# Substitutions in a minibinder against rabbit interleukin-4

The target was interleukin-4 from the rabbit (Oryctolagus cuniculus).

Target sequence: RRGDIILPEVIKTLNILTERKTPCTKLMIADALAVPKNTTEREAVCRAATALRQFYLHHKVSWCFKEHGELGDLRLLRGLDRNLCSMAKLSNCPGKEARQTTLEDFLDRLKTAMQEKYSKRQS

Starting binder sequence: MMTTKERVEAYMEEAFEELREILKEIEDPNEAFNEFMKFADEMMDQMSKEDSDEFFLKLVDLESKGELFKAAQ

Predicted structure:
């Protein structure tokens, strides 16, 4: 089933991206994972996807990835956004948070969250 | 012999043709965008790295300006 392969694919993408120690992962992204305690999992995933979309669309971001020859990684980020939206079955969930974090921190925290989600599905 | 610019322009035209067909079939703009991005990814998988990088950047540029669907009209 399509739903069965999306979460593993998301985790695979996150493993690839978090293993790359690139200067561009120091760029700032909206900290959409710092959500209120009453936020549903689907809304949290949707906010993460929206933050990624806003990130890869920023001109300084695409310039950084181009300058370092790493546009393949930016393409992976766009695929991650698309897969997270599919998982959430929601789109356009802008957060109210003004706080930012590095892409590196965001991806590490997202990977942890997705791995925990996958482990619960296996039980 | 075609340049990178000429090849990418041809790829963009092919992508816009498909986007126009997608927009005829799918009313929800988020669904249309996702379907288009899937098609675009499949196109890029068949390109050289040089061509796919330039093609990707042109699509991202249009998307960032809110002009992607408009460009396909």
């Amino acid at each position: 089933r399509r739903g069965d392969i999306i979460l593993p694919e998301v985790i695979k993408t996150l493993n690839i991206l978090t293993e790359r120690k690139t200067p561009c992962t120091k760029l700032m992204i909206a900290d959409a994972l710092a959500v209120p305690k009453n936020t549903t999992e689907r809304e949290a995933v949707c906010r993460a996807a929206t933050a990624l979309r806003q990130f890869y669309l920023h001109h300084k971001v695409s310039w950084c990835f181009k300058e370092h020859g790493e546009l393949g990684d930016l393409r992976l980020l766009r695929g991650l956004d698309r897969n997270l939206c599919s998982m959430a079955k929601l789109s356009n969930c802008p957060g109210k948070e003004a706080r930012q974090t590095t892409l590196e921190d965001f991806l590490d925290r997202l990977k942890t969250a997705m791995q925990e989600k996958y482990s619960k599905r296996q039980s | 012999m075609m340049t990178t610019k000429e090849r990418v322009e041809a790829y963009m035209e092919e992508a816009f043709e498909e986007l126009r067909e997608i927009l005829k079939e799918i009313e929800d703009p988020n669904e249309a965008f996702n379907e288009f991005m899937k098609f675009a990814d499949e196109m890029m998988d068949q390109m050289s790295k040089e061509d796919s990088d330039e093609f990707f950047l042109k699509l991202v540029d249009l998307e960032s300006k809110g002009e992607l669907f408009k460009a396909a009209q």

All structures and binding outcomes here were predicted by computation, and none was measured in an assay.

## Candidate 1: E63->L

Applied to the starting binder, which was the first baseline, E63->L was predicted to be highly detrimental to binding. Binder E63, in helix 3, had hydrogen-bonded to target Y56 and rested against target L57. Leucine kept only the L57 contact, and binder D41 also lost its salt bridge to target R75. Nonpolar contact apparently could not replace the carboxylate.

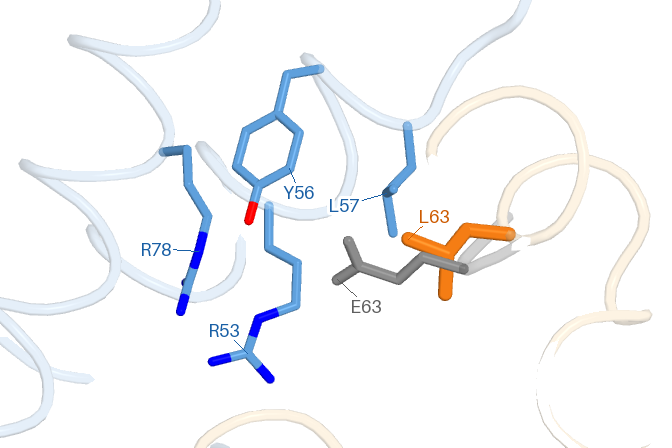
E63->L, with the old side chain in gray, the new one in orange, and target R53, Y56, L57 and R78 in blue. The close-ups each come from a single predicted structure, whose polar contacts are dashed; the text counts only contacts that most of the models share.

## Candidate 2: M37->Q

With M37->Q, the binder was computed to underperform the baseline. Binder M37, in helix 2, lay against target R78, and glutamine reached target R82 as well. However, binder N30 lost its hydrogen bond to target S91 and binder F56 left target L71, which may have outweighed the added contact.

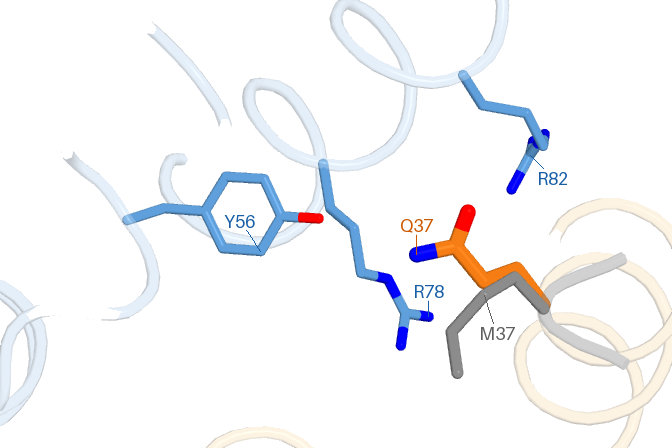
M37->Q with target Y56, R78 and R82.

## Candidate 3: K38->E

The K38->E variant's predicted engagement with the target remained steady. Binder K38, in helix 2, only grazed target R82, whereas the glutamate formed a salt bridge with target R2, as did binder E35. Exposed charge pairs compete with water, which may explain why these added so little. The substitution was not kept.

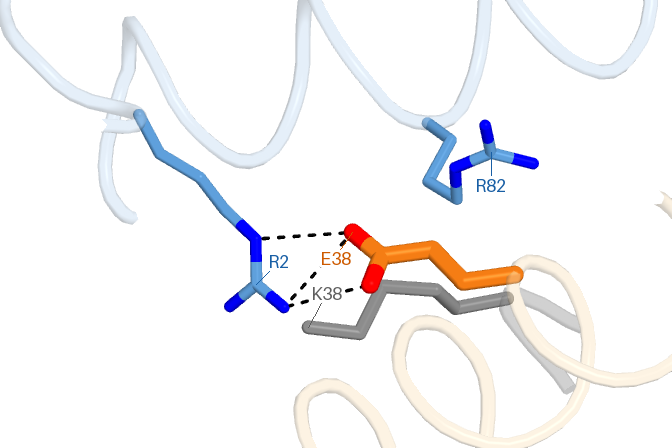
K38->E with target R2 and R82.

## Candidate 4: N30->H

The N30->H variant was expected to lose a little affinity. At this helix 2 position, histidine preserved both the asparagine's hydrogen bond to target S91 and its packing there. Elsewhere, target R78 changed salt-bridge partners from binder D41 to E63, and binder E54 paired with target K66. These contacts did not clearly explain the slight decline.

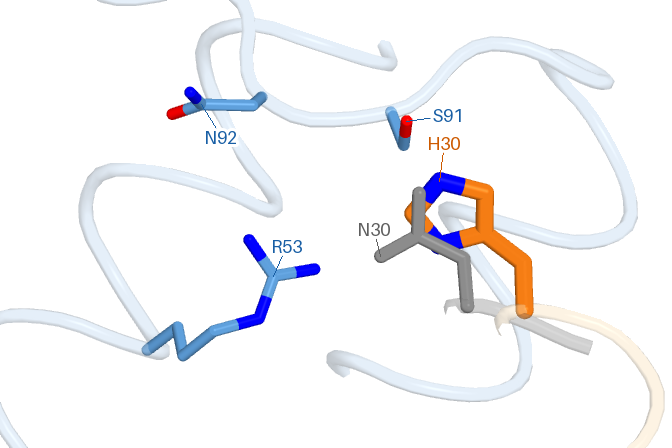
N30->H with target R53, S91 and N92.

## Candidate 5: M37->S

M37->S was predicted to benefit binding, and this candidate became the baseline. Where methionine had only leaned on target R78, serine hydrogen-bonded to it and touched target R82. The salt bridge to target R78 passed from binder D41 to E63. A small polar residue may have given the arginines room to settle. Binder N30 and F56 lost the same contacts as with glutamine, so those losses alone could not account for that earlier result.

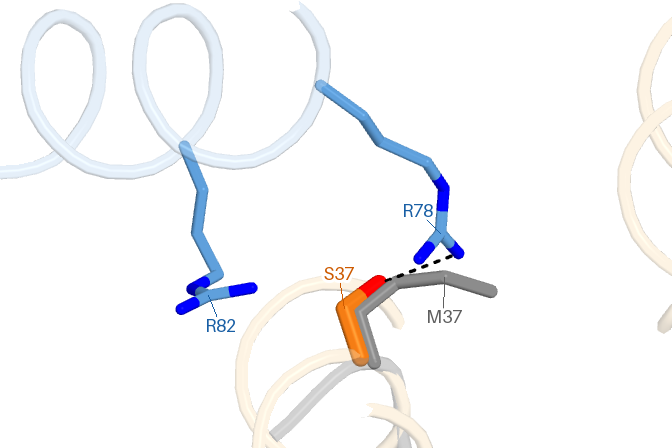
M37->S with target R78 and R82.

## Candidate 6: S37->K

With S37->K, the modelled binder performed like the new baseline. Lysine replaced the serine's hydrogen bond to target R78 with packing, and added a hydrogen bond to target Y56 and a salt bridge to target D81. It also brought positive charge near target R53 and R78, while binder D41 lost its bridge to target R82. Gains and costs plausibly cancelled, and serine stayed.

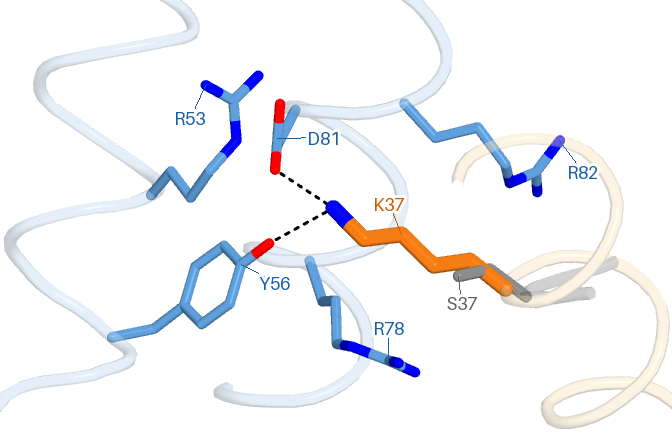
S37->K with target R53, Y56, R78, D81 and R82.

## Candidate 7: N34->F

The N34->F variant's engagement was predicted to fade. Binder N34, in helix 2, touched target R82, and the phenylalanine spread across target R53, R82, C85 and S91. The broader footprint did not help, possibly because the ring covered a largely polar patch without offering it hydrogen bonds.

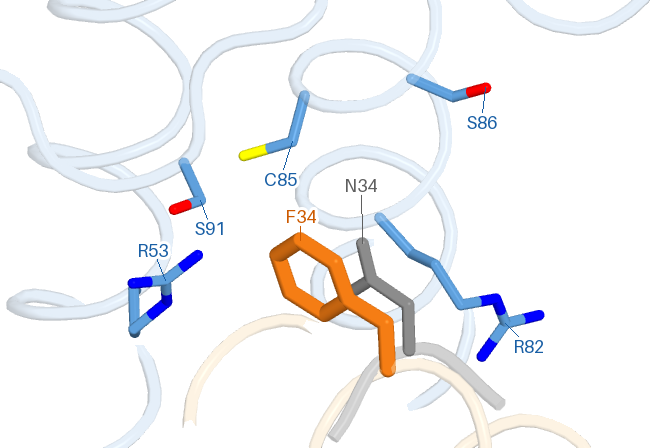
N34->F with target R53, R82, C85, S86 and S91.

## Candidate 8: E63->I

The E63->I variant was expected to lose a great deal of affinity. In the baseline, binder E63 formed a salt bridge with target R78, which isoleucine cannot do. The variant could not be placed reliably on the target, so its contacts were unknown. Together with the leucine result, this suggested that position 63 needed a polar, probably acidic, side chain.

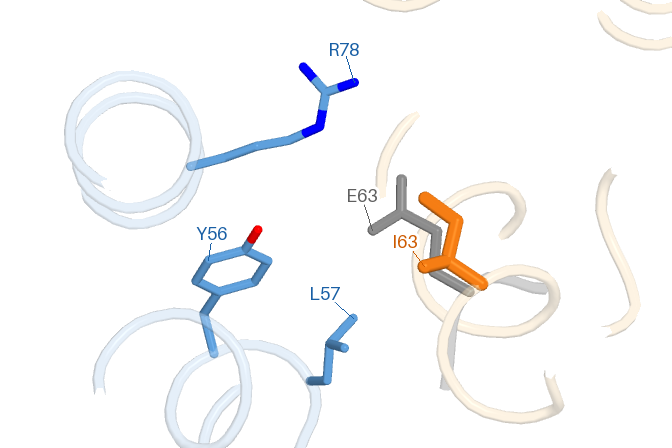
E63->I with target Y56, L57 and R78.

## Candidate 9: D45->E

Applied to the baseline, D45->E was predicted to harm binding severely. Binder D45, in helix 2, formed a salt bridge with target R75, but glutamate found no lasting partner. Binder D41 lost its bridge to the same arginine. Since the charge was unchanged, the extra methylene probably upset the geometry in which both acids held target R75.

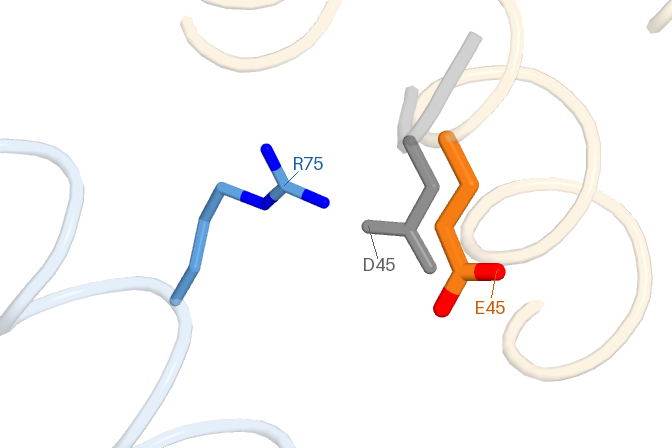
D45->E with target R75.

## Candidate 10: K49->H

The binder carrying K49->H fell far short of the baseline in the predictions. Binder K49, in helix 3, merely brushed target G69, and histidine made no persistent contact. Further away, binder S37 moved its hydrogen bond from target R78 to R82, and binder D41 lost its bridge to target R82. The contacts at position 49 itself did not explain so large a drop.

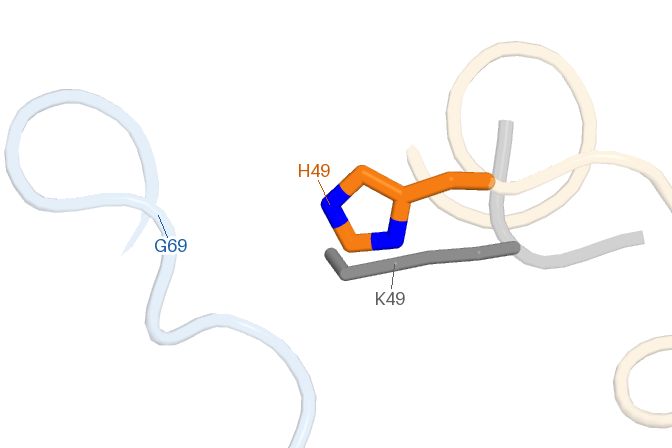
K49->H with target G69.

## Candidate 11: D53->W

Modelled engagement weakened with D53->W. Binder D53, in helix 3, touched target L71, while tryptophan lay across target F65, K66, G69, E70, L71 and L74. At the same time, binder L57 lost its contacts with target K66 and L71. The indole seemed to gain its surface by displacing a neighbour that already suited the site.

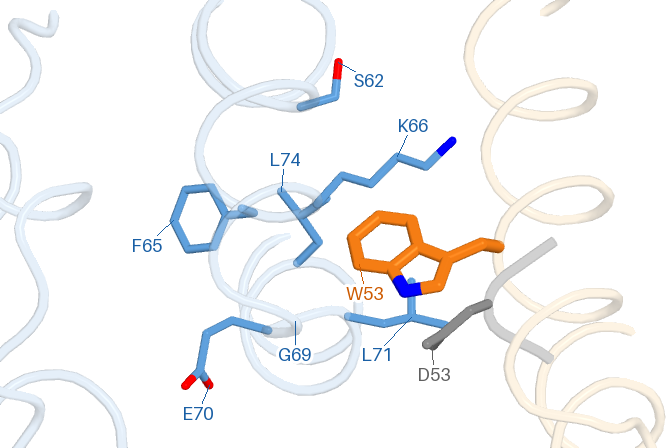
D53->W with target S62, F65, K66, G69, E70, L71 and L74.

## Candidate 12: K49->N

The K49->N variant was predicted to lose affinity. Asparagine gave up the lysine's faint contact with target G69 and made no stable one of its own. As with histidine, the salt bridge between binder D41 and target R82 disappeared. Lysine may have mattered indirectly, through its charge or its effect on helix 3, but the contacts did not establish this.

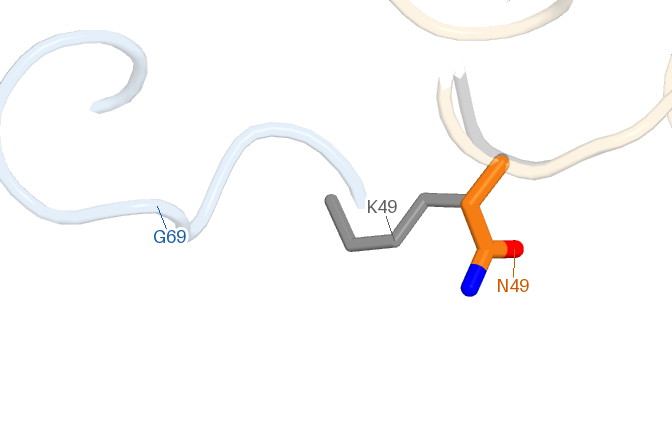
K49->N with target G69.

## Candidate 13: S37->E

S37->E was computed to be detrimental to binding. Glutamate turned the serine's hydrogen bond with target R78 into a salt bridge and also hydrogen-bonded to target Y56. However, it sat near the negative charge of target D81, and that repulsion may have offset the gains. Binder D41 also lost its bridge to target R82, as it had with lysine here, hinting that these long side chains disturbed neighbouring pairs.

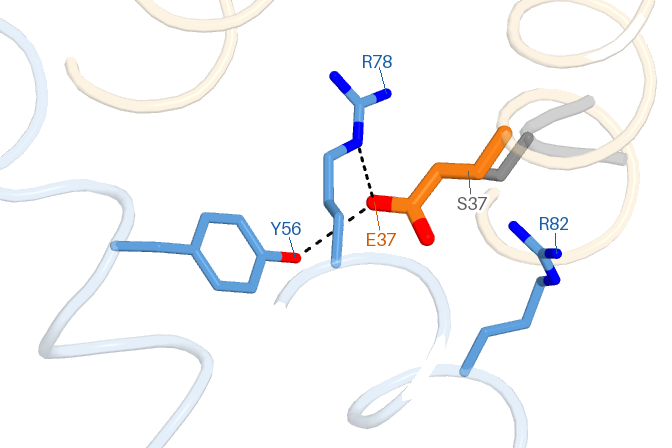
S37->E with target Y56, R78 and R82.

## Candidate 14: M44->W

With M44->W, the binder was predicted to underperform the baseline. Binder M44, in helix 2, lay along target R75, and tryptophan extended to target R78 too. Meanwhile, binder N34 stopped packing against target R82, and binder S64 parted from target L57. The rigid ring may have fitted among the arginines less easily than flexible methionine, shifting the binder.

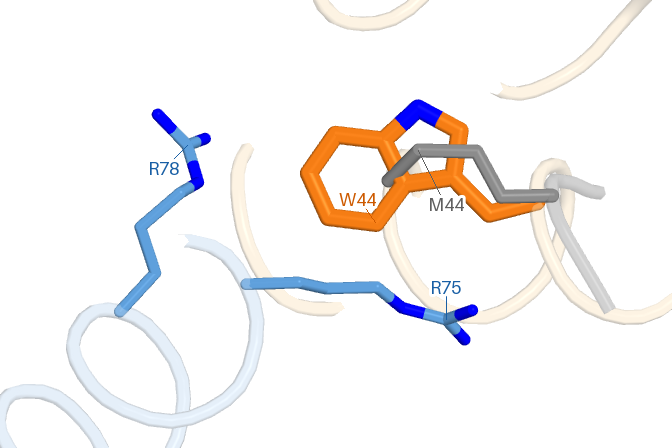
M44->W with target R75 and R78.

## Candidate 15: D41->Y

The D41->Y variant's computed engagement held about level. Binder D41, in helix 2, formed salt bridges with target R75 and R82. Tyrosine instead lay against target R75, made backbone-mediated hydrogen bonds with it and hydrogen-bonded to target R78, while binder M44 lost touch with target R75. The exchange appeared roughly even, and aspartate was retained.

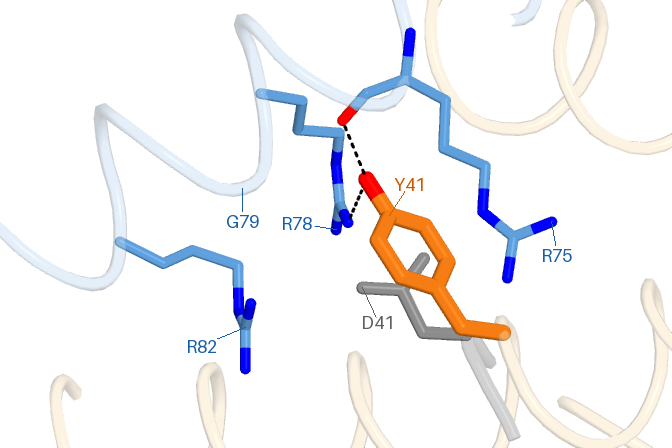
D41->Y with target R75, R78, G79 and R82.

## Candidate 16: N30->D

The N30->D variant was expected to gain affinity, and the substitution joined M37->S in the baseline. Binder N30 had by then only a marginal contact with target S91. Aspartate hydrogen-bonded to that loop residue, and binder F33 came against target R82. A carboxylate is a stronger hydrogen-bond acceptor than the similarly sized amide, and its charge probably suited this arginine-rich surface. That would also fit histidine having made a bond to target S91 without benefit.

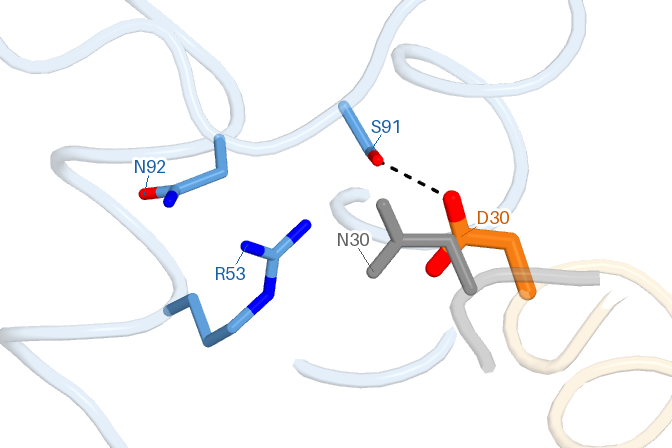
N30->D with target R53, S91 and N92.

## Candidate 17: F56->L

Applied to this baseline, F56->L was predicted to be beneficial for binding, and it was kept. Binder F56, in helix 3, sat against target L74, R75 and R78. Leucine kept target L74 and R78, left R75 and picked up L71. The smaller aliphatic side chain may have nested better against the target's leucines.

Helix 2 contacts changed as well. Binder D30 exchanged its hydrogen bond to target S91 for a salt bridge with target R53 and contact with target N92. Binder F33 moved from target R82 to R53, and binder S37 lost its hydrogen bond to target R78. Some of the gain could therefore have come from reseating the binder.

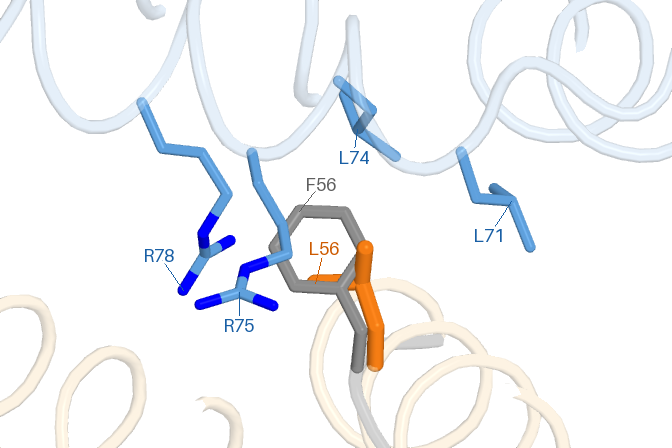
F56->L with target L71, L74, R75 and R78.

## The resulting design

The best design combined N30->D, M37->S and F56->L. It was predicted to bind far better than the starting binder, and its interface was modelled with confidence.

Final binder sequence: MMTTKERVEAYMEEAFEELREILKEIEDPDEAFNEFSKFADEMMDQMSKEDSDEFLLKLVDLESKGELFKAAQ

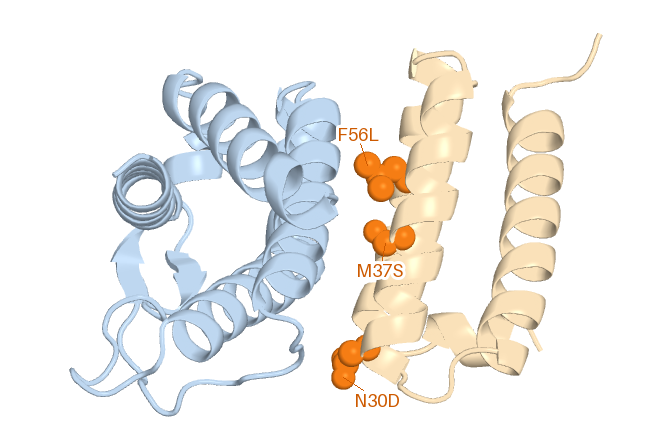
The final complex, with the target in pale blue, the binder in pale orange, and side chains that differ from the start as orange spheres.

## What the predictions favored for this target

The predictions favored acidic and small polar side chains facing the target's R53, R75, R78 and R82. In the final design, binder D30 paired with target R53, binder D41 with target R75 and R82, binder D45 with target R75, and binder E63 with target R78. Positions 45 and 63 were especially sensitive: the first did not tolerate even glutamate, and the second tolerated neither aliphatic replacement. Position 41 accepted a hydrogen-bonding tyrosine. Serine was the best residue tried at position 37 and ended up hydrogen-bonded to target R82, while binder N34 hydrogen-bonded to target R53.

For nonpolar contacts, moderate size was favored. Binder L56 met target L71 and L74, binder L57 met target K66 and L71, and binder M44 lay along target R75.

The changes to avoid were large aromatics at binder positions 34, 44 and 53, an acid at 37 near target D81, a longer acid at 45, and aliphatic residues at 63. Binder K49 was also best left in place despite its minimal contact. Overall, predicted binding to this target benefited more from compact side chains and well-placed carboxylates than from a larger footprint.